# Side-chain swaps in a nanobody against a Polyangium STAS/SEC14 domain protein

The target was a STAS/SEC14 domain-containing protein from Polyangium, and the sequence used may represent a single domain of it. Its site was a helical surface bearing both hydrophobic and charged side chains. The binder was a 113-residue nanobody (VHH). All structures and binding outcomes described here were computed rather than measured.

Target sequence: MAGPTPGQRRQFGEQVAWTEAPNLFGMRLSGKVDGPSLGELVAYQVSFSAGKDHIFVLCDLSAVTGATIEARRVLQETRHTTAITHVCFGAKFTTRIFAEMVVRAARILGSSQPDMQILFFSTEAEARAYIAHARPPRRARRP

Starting nanobody: QVQLQESGGGLVQPGGSLRLSCAASGTIANIEVVGWYRQAPGKERELVASIFNDGTIRYAESVEGRFTISRDNVKNTLYLQMNSLKPEDTAMYYCRDVWGDSWGQGTQVTVSS

Residues were numbered sequentially along each chain, not by an antibody scheme. Each variant carried a swap in the binder and was compared with the reference, meaning the best design up to that point, initially the starting nanobody.

## 1. D54Y

The binder's Asp54, in CDR2, formed a salt bridge with target Arg104. Carrying D54Y, the nanobody was predicted to be a far weaker binder than the reference. The variant could not be placed reliably on the target. Tyrosine lacks the negative charge that pairs with arginine, which probably explained the loss.

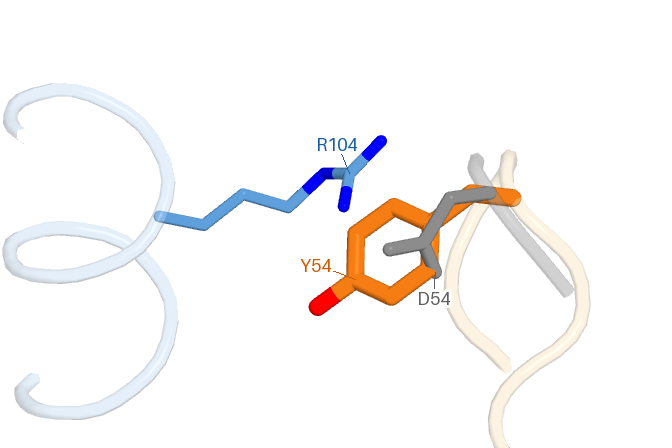
D54Y beside target Arg104, with the old side chain in gray, the new one in orange and the target in blue. Dashes in these pictures mark polar contacts in a single prediction; a bond that most other predictions lack is treated as absent in the text.

## 2. F52Y

Phe52 in CDR2 lay against target Ile97, Glu100, Met101 and Arg104. Put simply, F52Y made the binder stick less tightly in the prediction. Tyr52 donated a hydrogen bond to Glu100 and still met Met101 and Arg104, but no longer touched Ile97. The new polar bond apparently did not repay the lost hydrophobic contact.

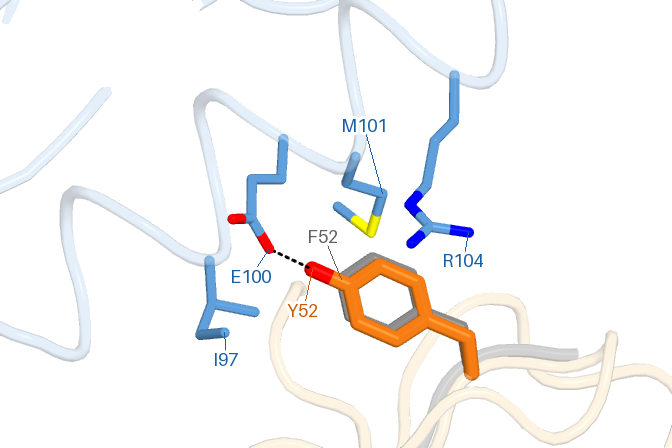
F52Y with target Ile97, Glu100, Met101 and Arg104.

## 3. R58Y

Arg58 in CDR2 rested on target Phe93 and Ile97 and formed a salt bridge with Glu100, while lying near the like charges of Arg96 and Arg104. For the R58Y variant, the predicted affinity declined sharply. No dependable binding arrangement emerged. Pairing with Glu100 may have mattered more than relief from the nearby positive charges.

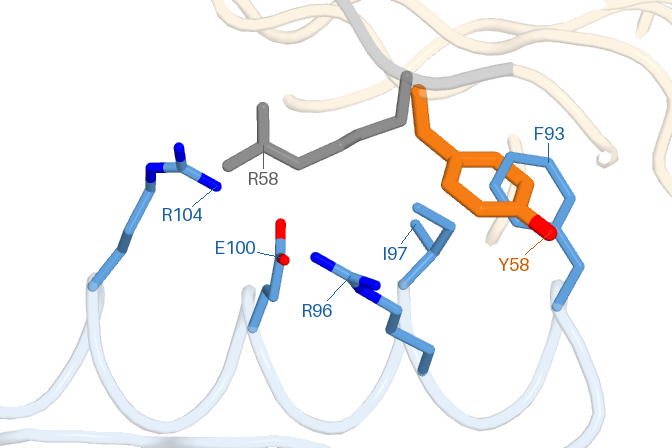
R58Y laid onto the earlier design's pose, with target Phe93, Arg96, Ile97, Glu100 and Arg104.

## 4. R58A

This swap cut the same arginine, which spanned target Phe93, Ile97 and Glu100, back to a methyl group. With R58A, the modelled hold on the target loosened. The binder's position was uncertain. Alanine adds no bulk, so the result pointed to something arginine had supplied, plausibly charge and reach.

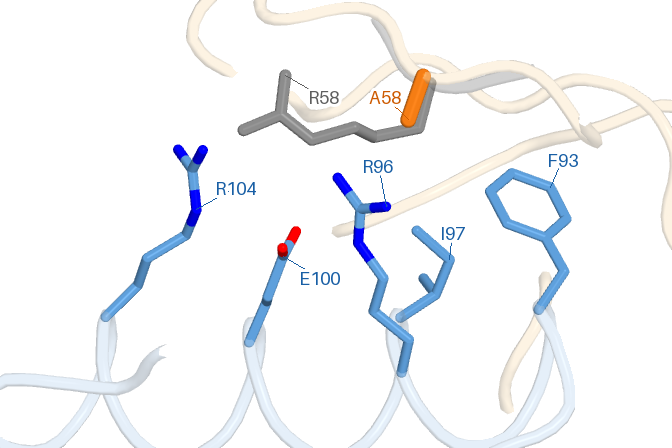
R58A with target Phe93, Arg96, Ile97, Glu100 and Arg104.

## 5. S50L

Ser50 in CDR2 only grazed target Phe93 and Ile97. Carrying S50L, the design was expected to bind much more weakly than the reference. No well-defined complex was obtained. Although leucine suited these hydrophobic neighbours chemically, there was probably too little room for it.

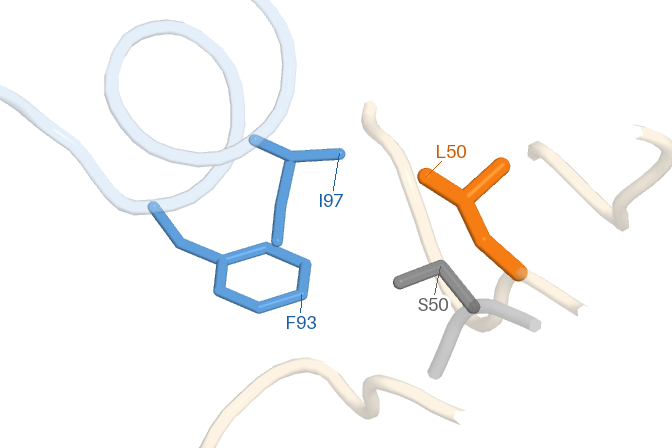
S50L with target Phe93 and Ile97.

## 6. D54I

Here a branched hydrocarbon replaced Asp54, the binder's salt-bridge partner for target Arg104. D54I was predicted to make the binder stick far less tightly. Its placement was again unreliable. Aromatic and aliphatic replacements had fared alike, consistent with a need for negative charge.

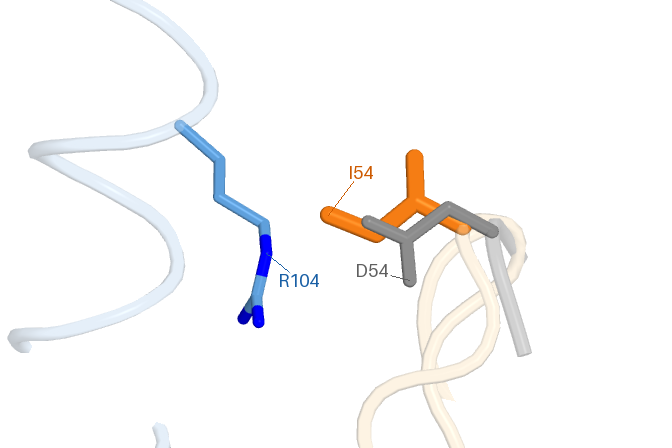
D54I laid onto the earlier design's pose, with target Arg104.

## 7. R58N

A short, neutral amide replaced Arg58, which had touched target Phe93 and Ile97 and paired with Glu100. For the R58N variant, the computed affinity fell. The binding geometry remained unresolved. Polarity alone seemed an inadequate substitute for a long, positively charged side chain.

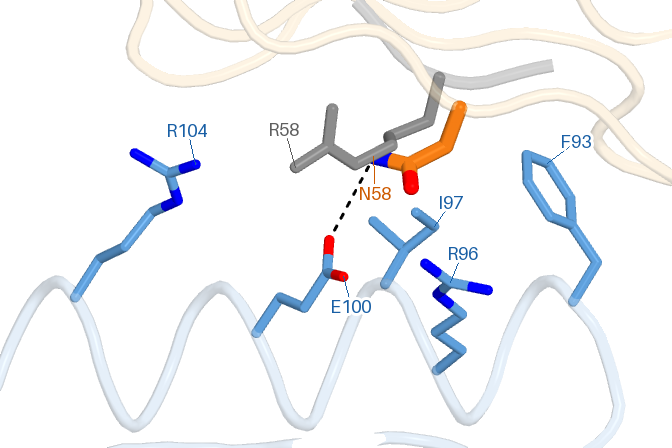
R58N with target Phe93, Arg96, Ile97, Glu100 and Arg104.

## 8. W99E

Trp99 in CDR3 lay against target Arg72, Phe98 and Met101. With W99E, the predicted hold on the target tightened, and this variant became the reference. Glu99 gave up the Phe98 contact, kept Met101 and formed a salt bridge with Arg72. Complementing the arginine's charge was probably worth more than covering it with a large ring.

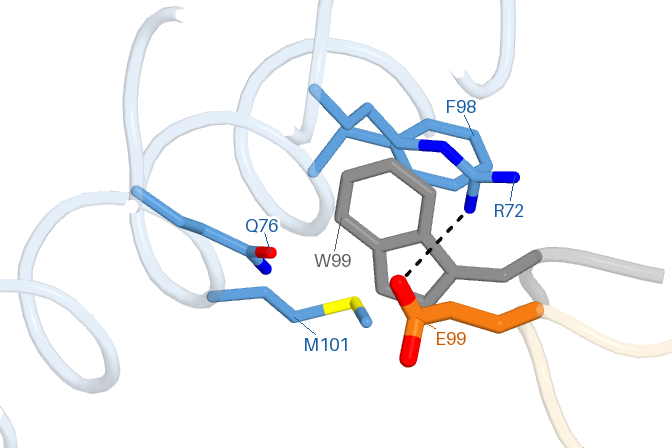
W99E with target Arg72, Gln76, Phe98 and Met101.

## 9. V33A

In the new reference, Val33 of CDR1 touched target Met101. Carrying V33A, the nanobody was predicted to bind about as well as the reference, and the swap was not retained. Ala33 still reached Met101, while the binder's Val98 gained contact with target Ile97. Valine's extra methyl groups thus appeared dispensable, or their loss was offset.

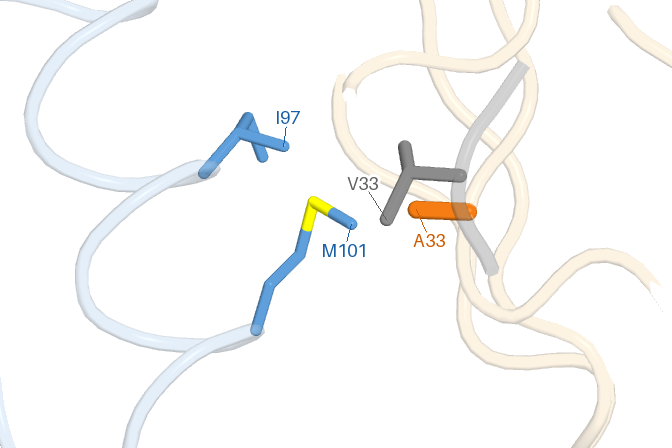
V33A with target Ile97 and Met101.

## 10. T56D

Thr56 in CDR2 lay against target Arg104 and accepted a hydrogen bond from it. In the model, T56D left the binder sticking much as before, so threonine stayed. Asp56 kept the contact and replaced the hydrogen bond with a salt bridge. Because the binder's Asp54 already paired with this arginine, another acid may have had little to add.

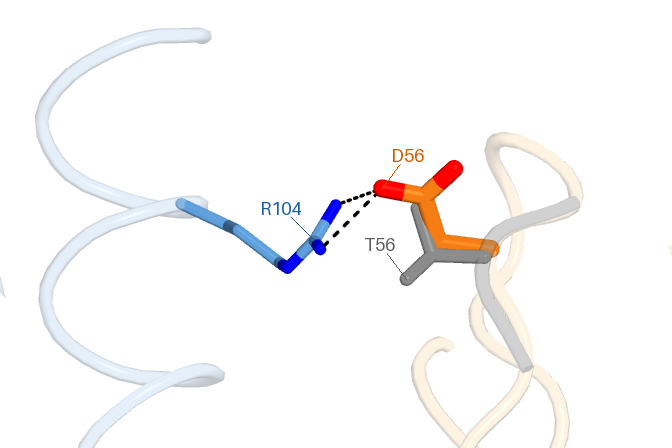
T56D with target Arg104.

## 11. V33L

This swap lengthened Val33, the CDR1 residue adjoining target Met101. For the V33L variant, the predicted affinity dropped steeply. No trustworthy pose was found. Since alanine had been tolerated, the likeliest explanation was a tight space that accepted only small side chains.

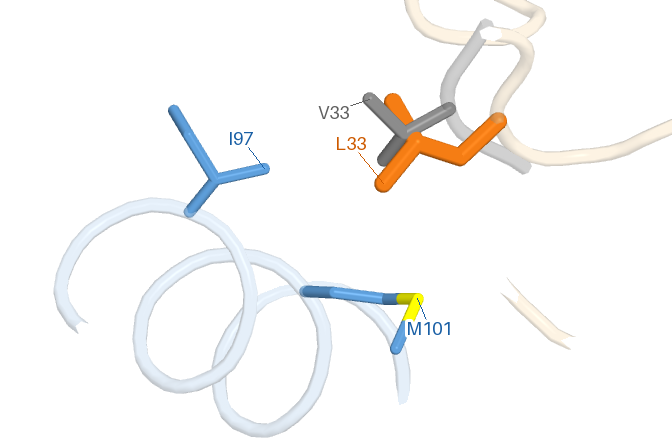
V33L with target Ile97 and Met101.

## 12. F52S

A small polar residue replaced Phe52, whose ring covered target Ile97, Glu100, Met101 and Arg104. With F52S, the computed hold loosened greatly. The binder lacked a well-supported position. Serine presumably left the centre of the site unfilled.

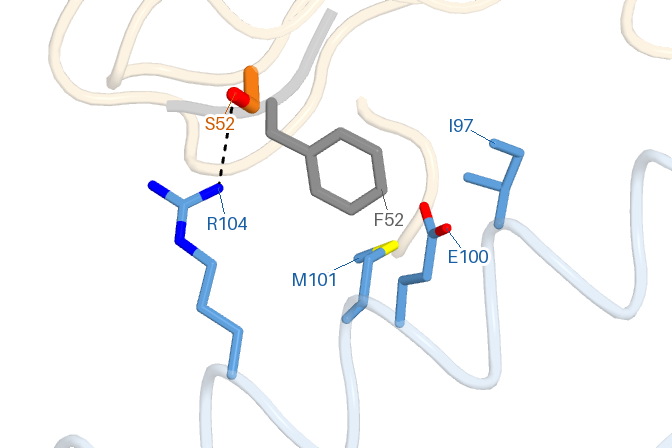
F52S with target Ile97, Glu100, Met101 and Arg104.

## 13. S50W

Tryptophan took the place of Ser50, which made only slight contact with target Phe93 and Ile97. Carrying S50W, the design was predicted to be a much weaker binder than the reference. The complex could not be modelled with confidence. As with leucine, added bulk probably kept the surfaces from meeting.

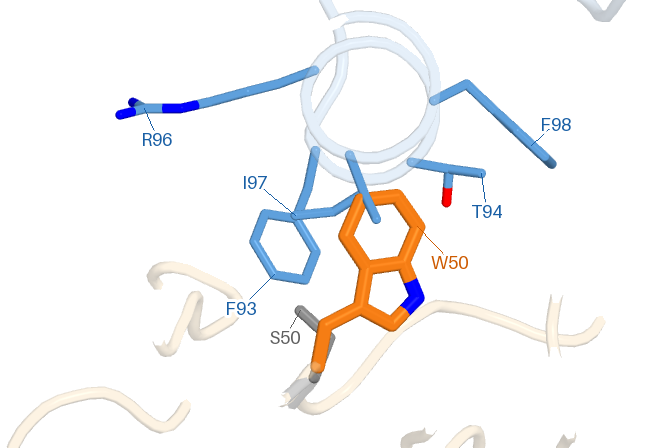
S50W laid onto the earlier design's pose, with target Phe93, Thr94, Arg96, Ile97 and Phe98.

## 14. R58W

The same large ring replaced Arg58, which touched target Phe93 and Ile97 and paired with Glu100. Put simply, R58W was expected to make the binder stick far less tightly. Its orientation was undetermined. Like tyrosine, tryptophan offered hydrophobic surface but no charge for Glu100, and its bulk may have added to the cost.

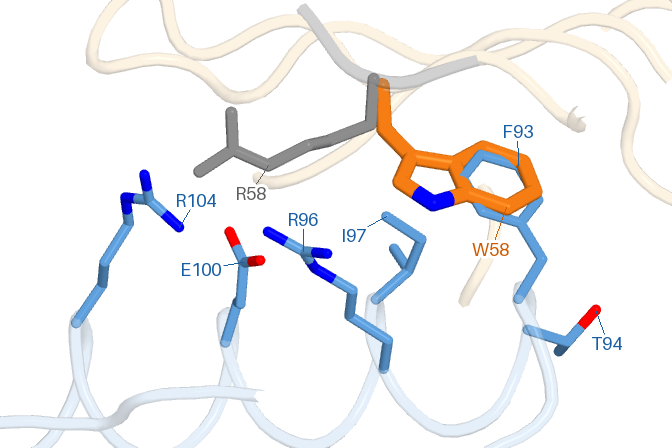
R58W laid onto the earlier design's pose, with target Phe93, Thr94, Arg96, Ile97, Glu100 and Arg104.

## 15. F52L

Leucine replaced the Phe52 ring that lay across target Ile97, Glu100, Met101 and Arg104. For the F52L variant, the modelled affinity declined markedly. No reliable arrangement resulted. Together with the serine and tyrosine results, this suggested that the position needed a flat aromatic ring, preferably without a polar tip.

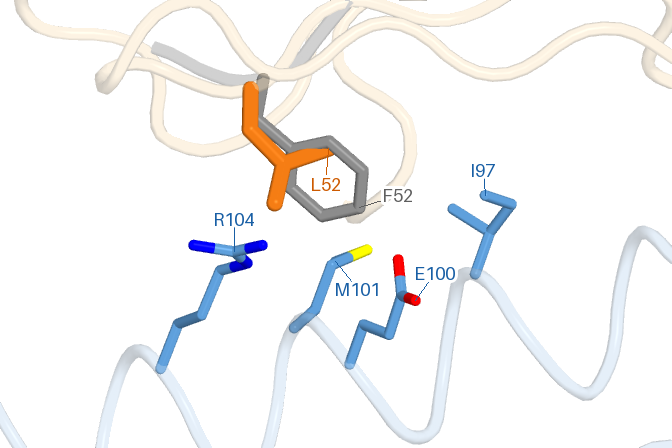
F52L with target Ile97, Glu100, Met101 and Arg104.

## 16. R58N alongside Glu99

Asparagine was tried again, now in the reference carrying W99E, where Arg58 still met target Phe93, Ile97 and Glu100. With R58N, the predicted hold loosened drastically. The pose was again uncertain. Loss of the Glu100 salt bridge remained a plausible cause, although the contacts did not explain why the penalty was larger this time.

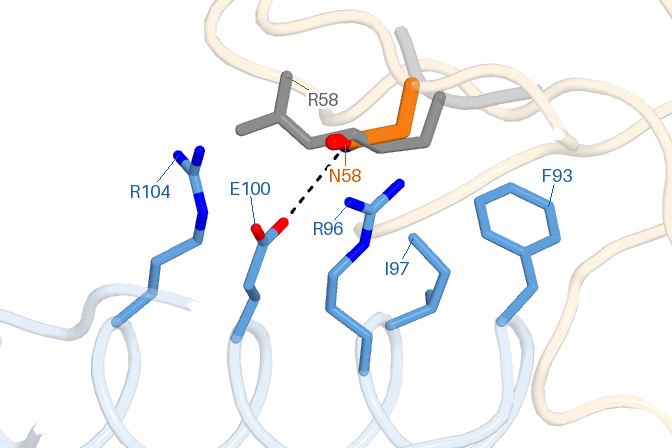
R58N with target Phe93, Arg96, Ile97, Glu100 and Arg104.

## 17. E32I

Glu32 in CDR1 had hydrogen-bonded to target Gln76 in the starting design, but in the reference it merely brushed Met101. Carrying E32I, the nanobody was predicted to be a stronger binder, and it became the reference. Ile32 nestled against target Met101, Arg104, Ala105 and Ile108, while the binder's Arg58 no longer lay close to Arg104. The gain probably came from trading an underused charge for a hydrophobic side chain that matched this largely nonpolar patch.

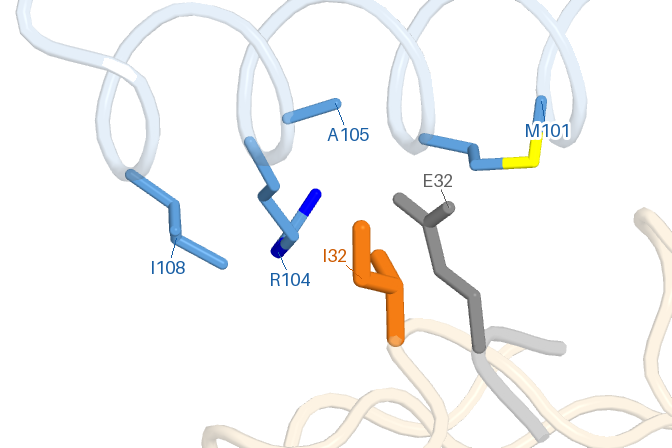
E32I with target Met101, Arg104, Ala105 and Ile108.

## The best design

The best design carried E32I/W99E and was predicted to bind far more strongly than the starting nanobody, with a confidently modelled interface.

Final sequence: QVQLQESGGGLVQPGGSLRLSCAASGTIANIIVVGWYRQAPGKERELVASIFNDGTIRYAESVEGRFTISRDNVKNTLYLQMNSLKPEDTAMYYCRDVEGDSWGQGTQVTVSS

In this complex, the binder's Glu99 still touched target Met101, but its salt bridge with Arg72 was no longer seen, leaving that explanation for W99E tentative.

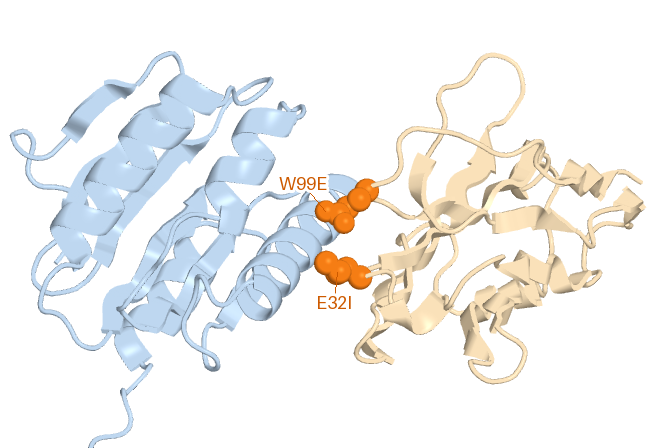
The whole final complex, with the target in pale blue, the binder in pale orange and the side chains that differed from the start as orange spheres.

## What the predictions favored at this site

The predictions favored hydrophobic cover along the target's Phe93, Ile97, Met101, Ala105 and Ile108. The binder's Phe52 was central, and Ile32 extended the cover to Ala105 and Ile108. Binder residues Leu47, Ala60 and Val98 also contacted this strip but were not varied.

Charged partners were favored beside it: binder Arg58 for target Glu100, despite the nearby Arg96, and binder Asp54 for target Arg104. Position 56 accepted either threonine or aspartate, and at position 99 glutamate was preferred to tryptophan.

Small side chains suited binder positions 33 (valine or alanine) and 50 (serine). The changes to avoid, on these predictions, were enlarging either of those residues, neutralizing Asp54 or Arg58, and removing or hydroxylating the ring of Phe52.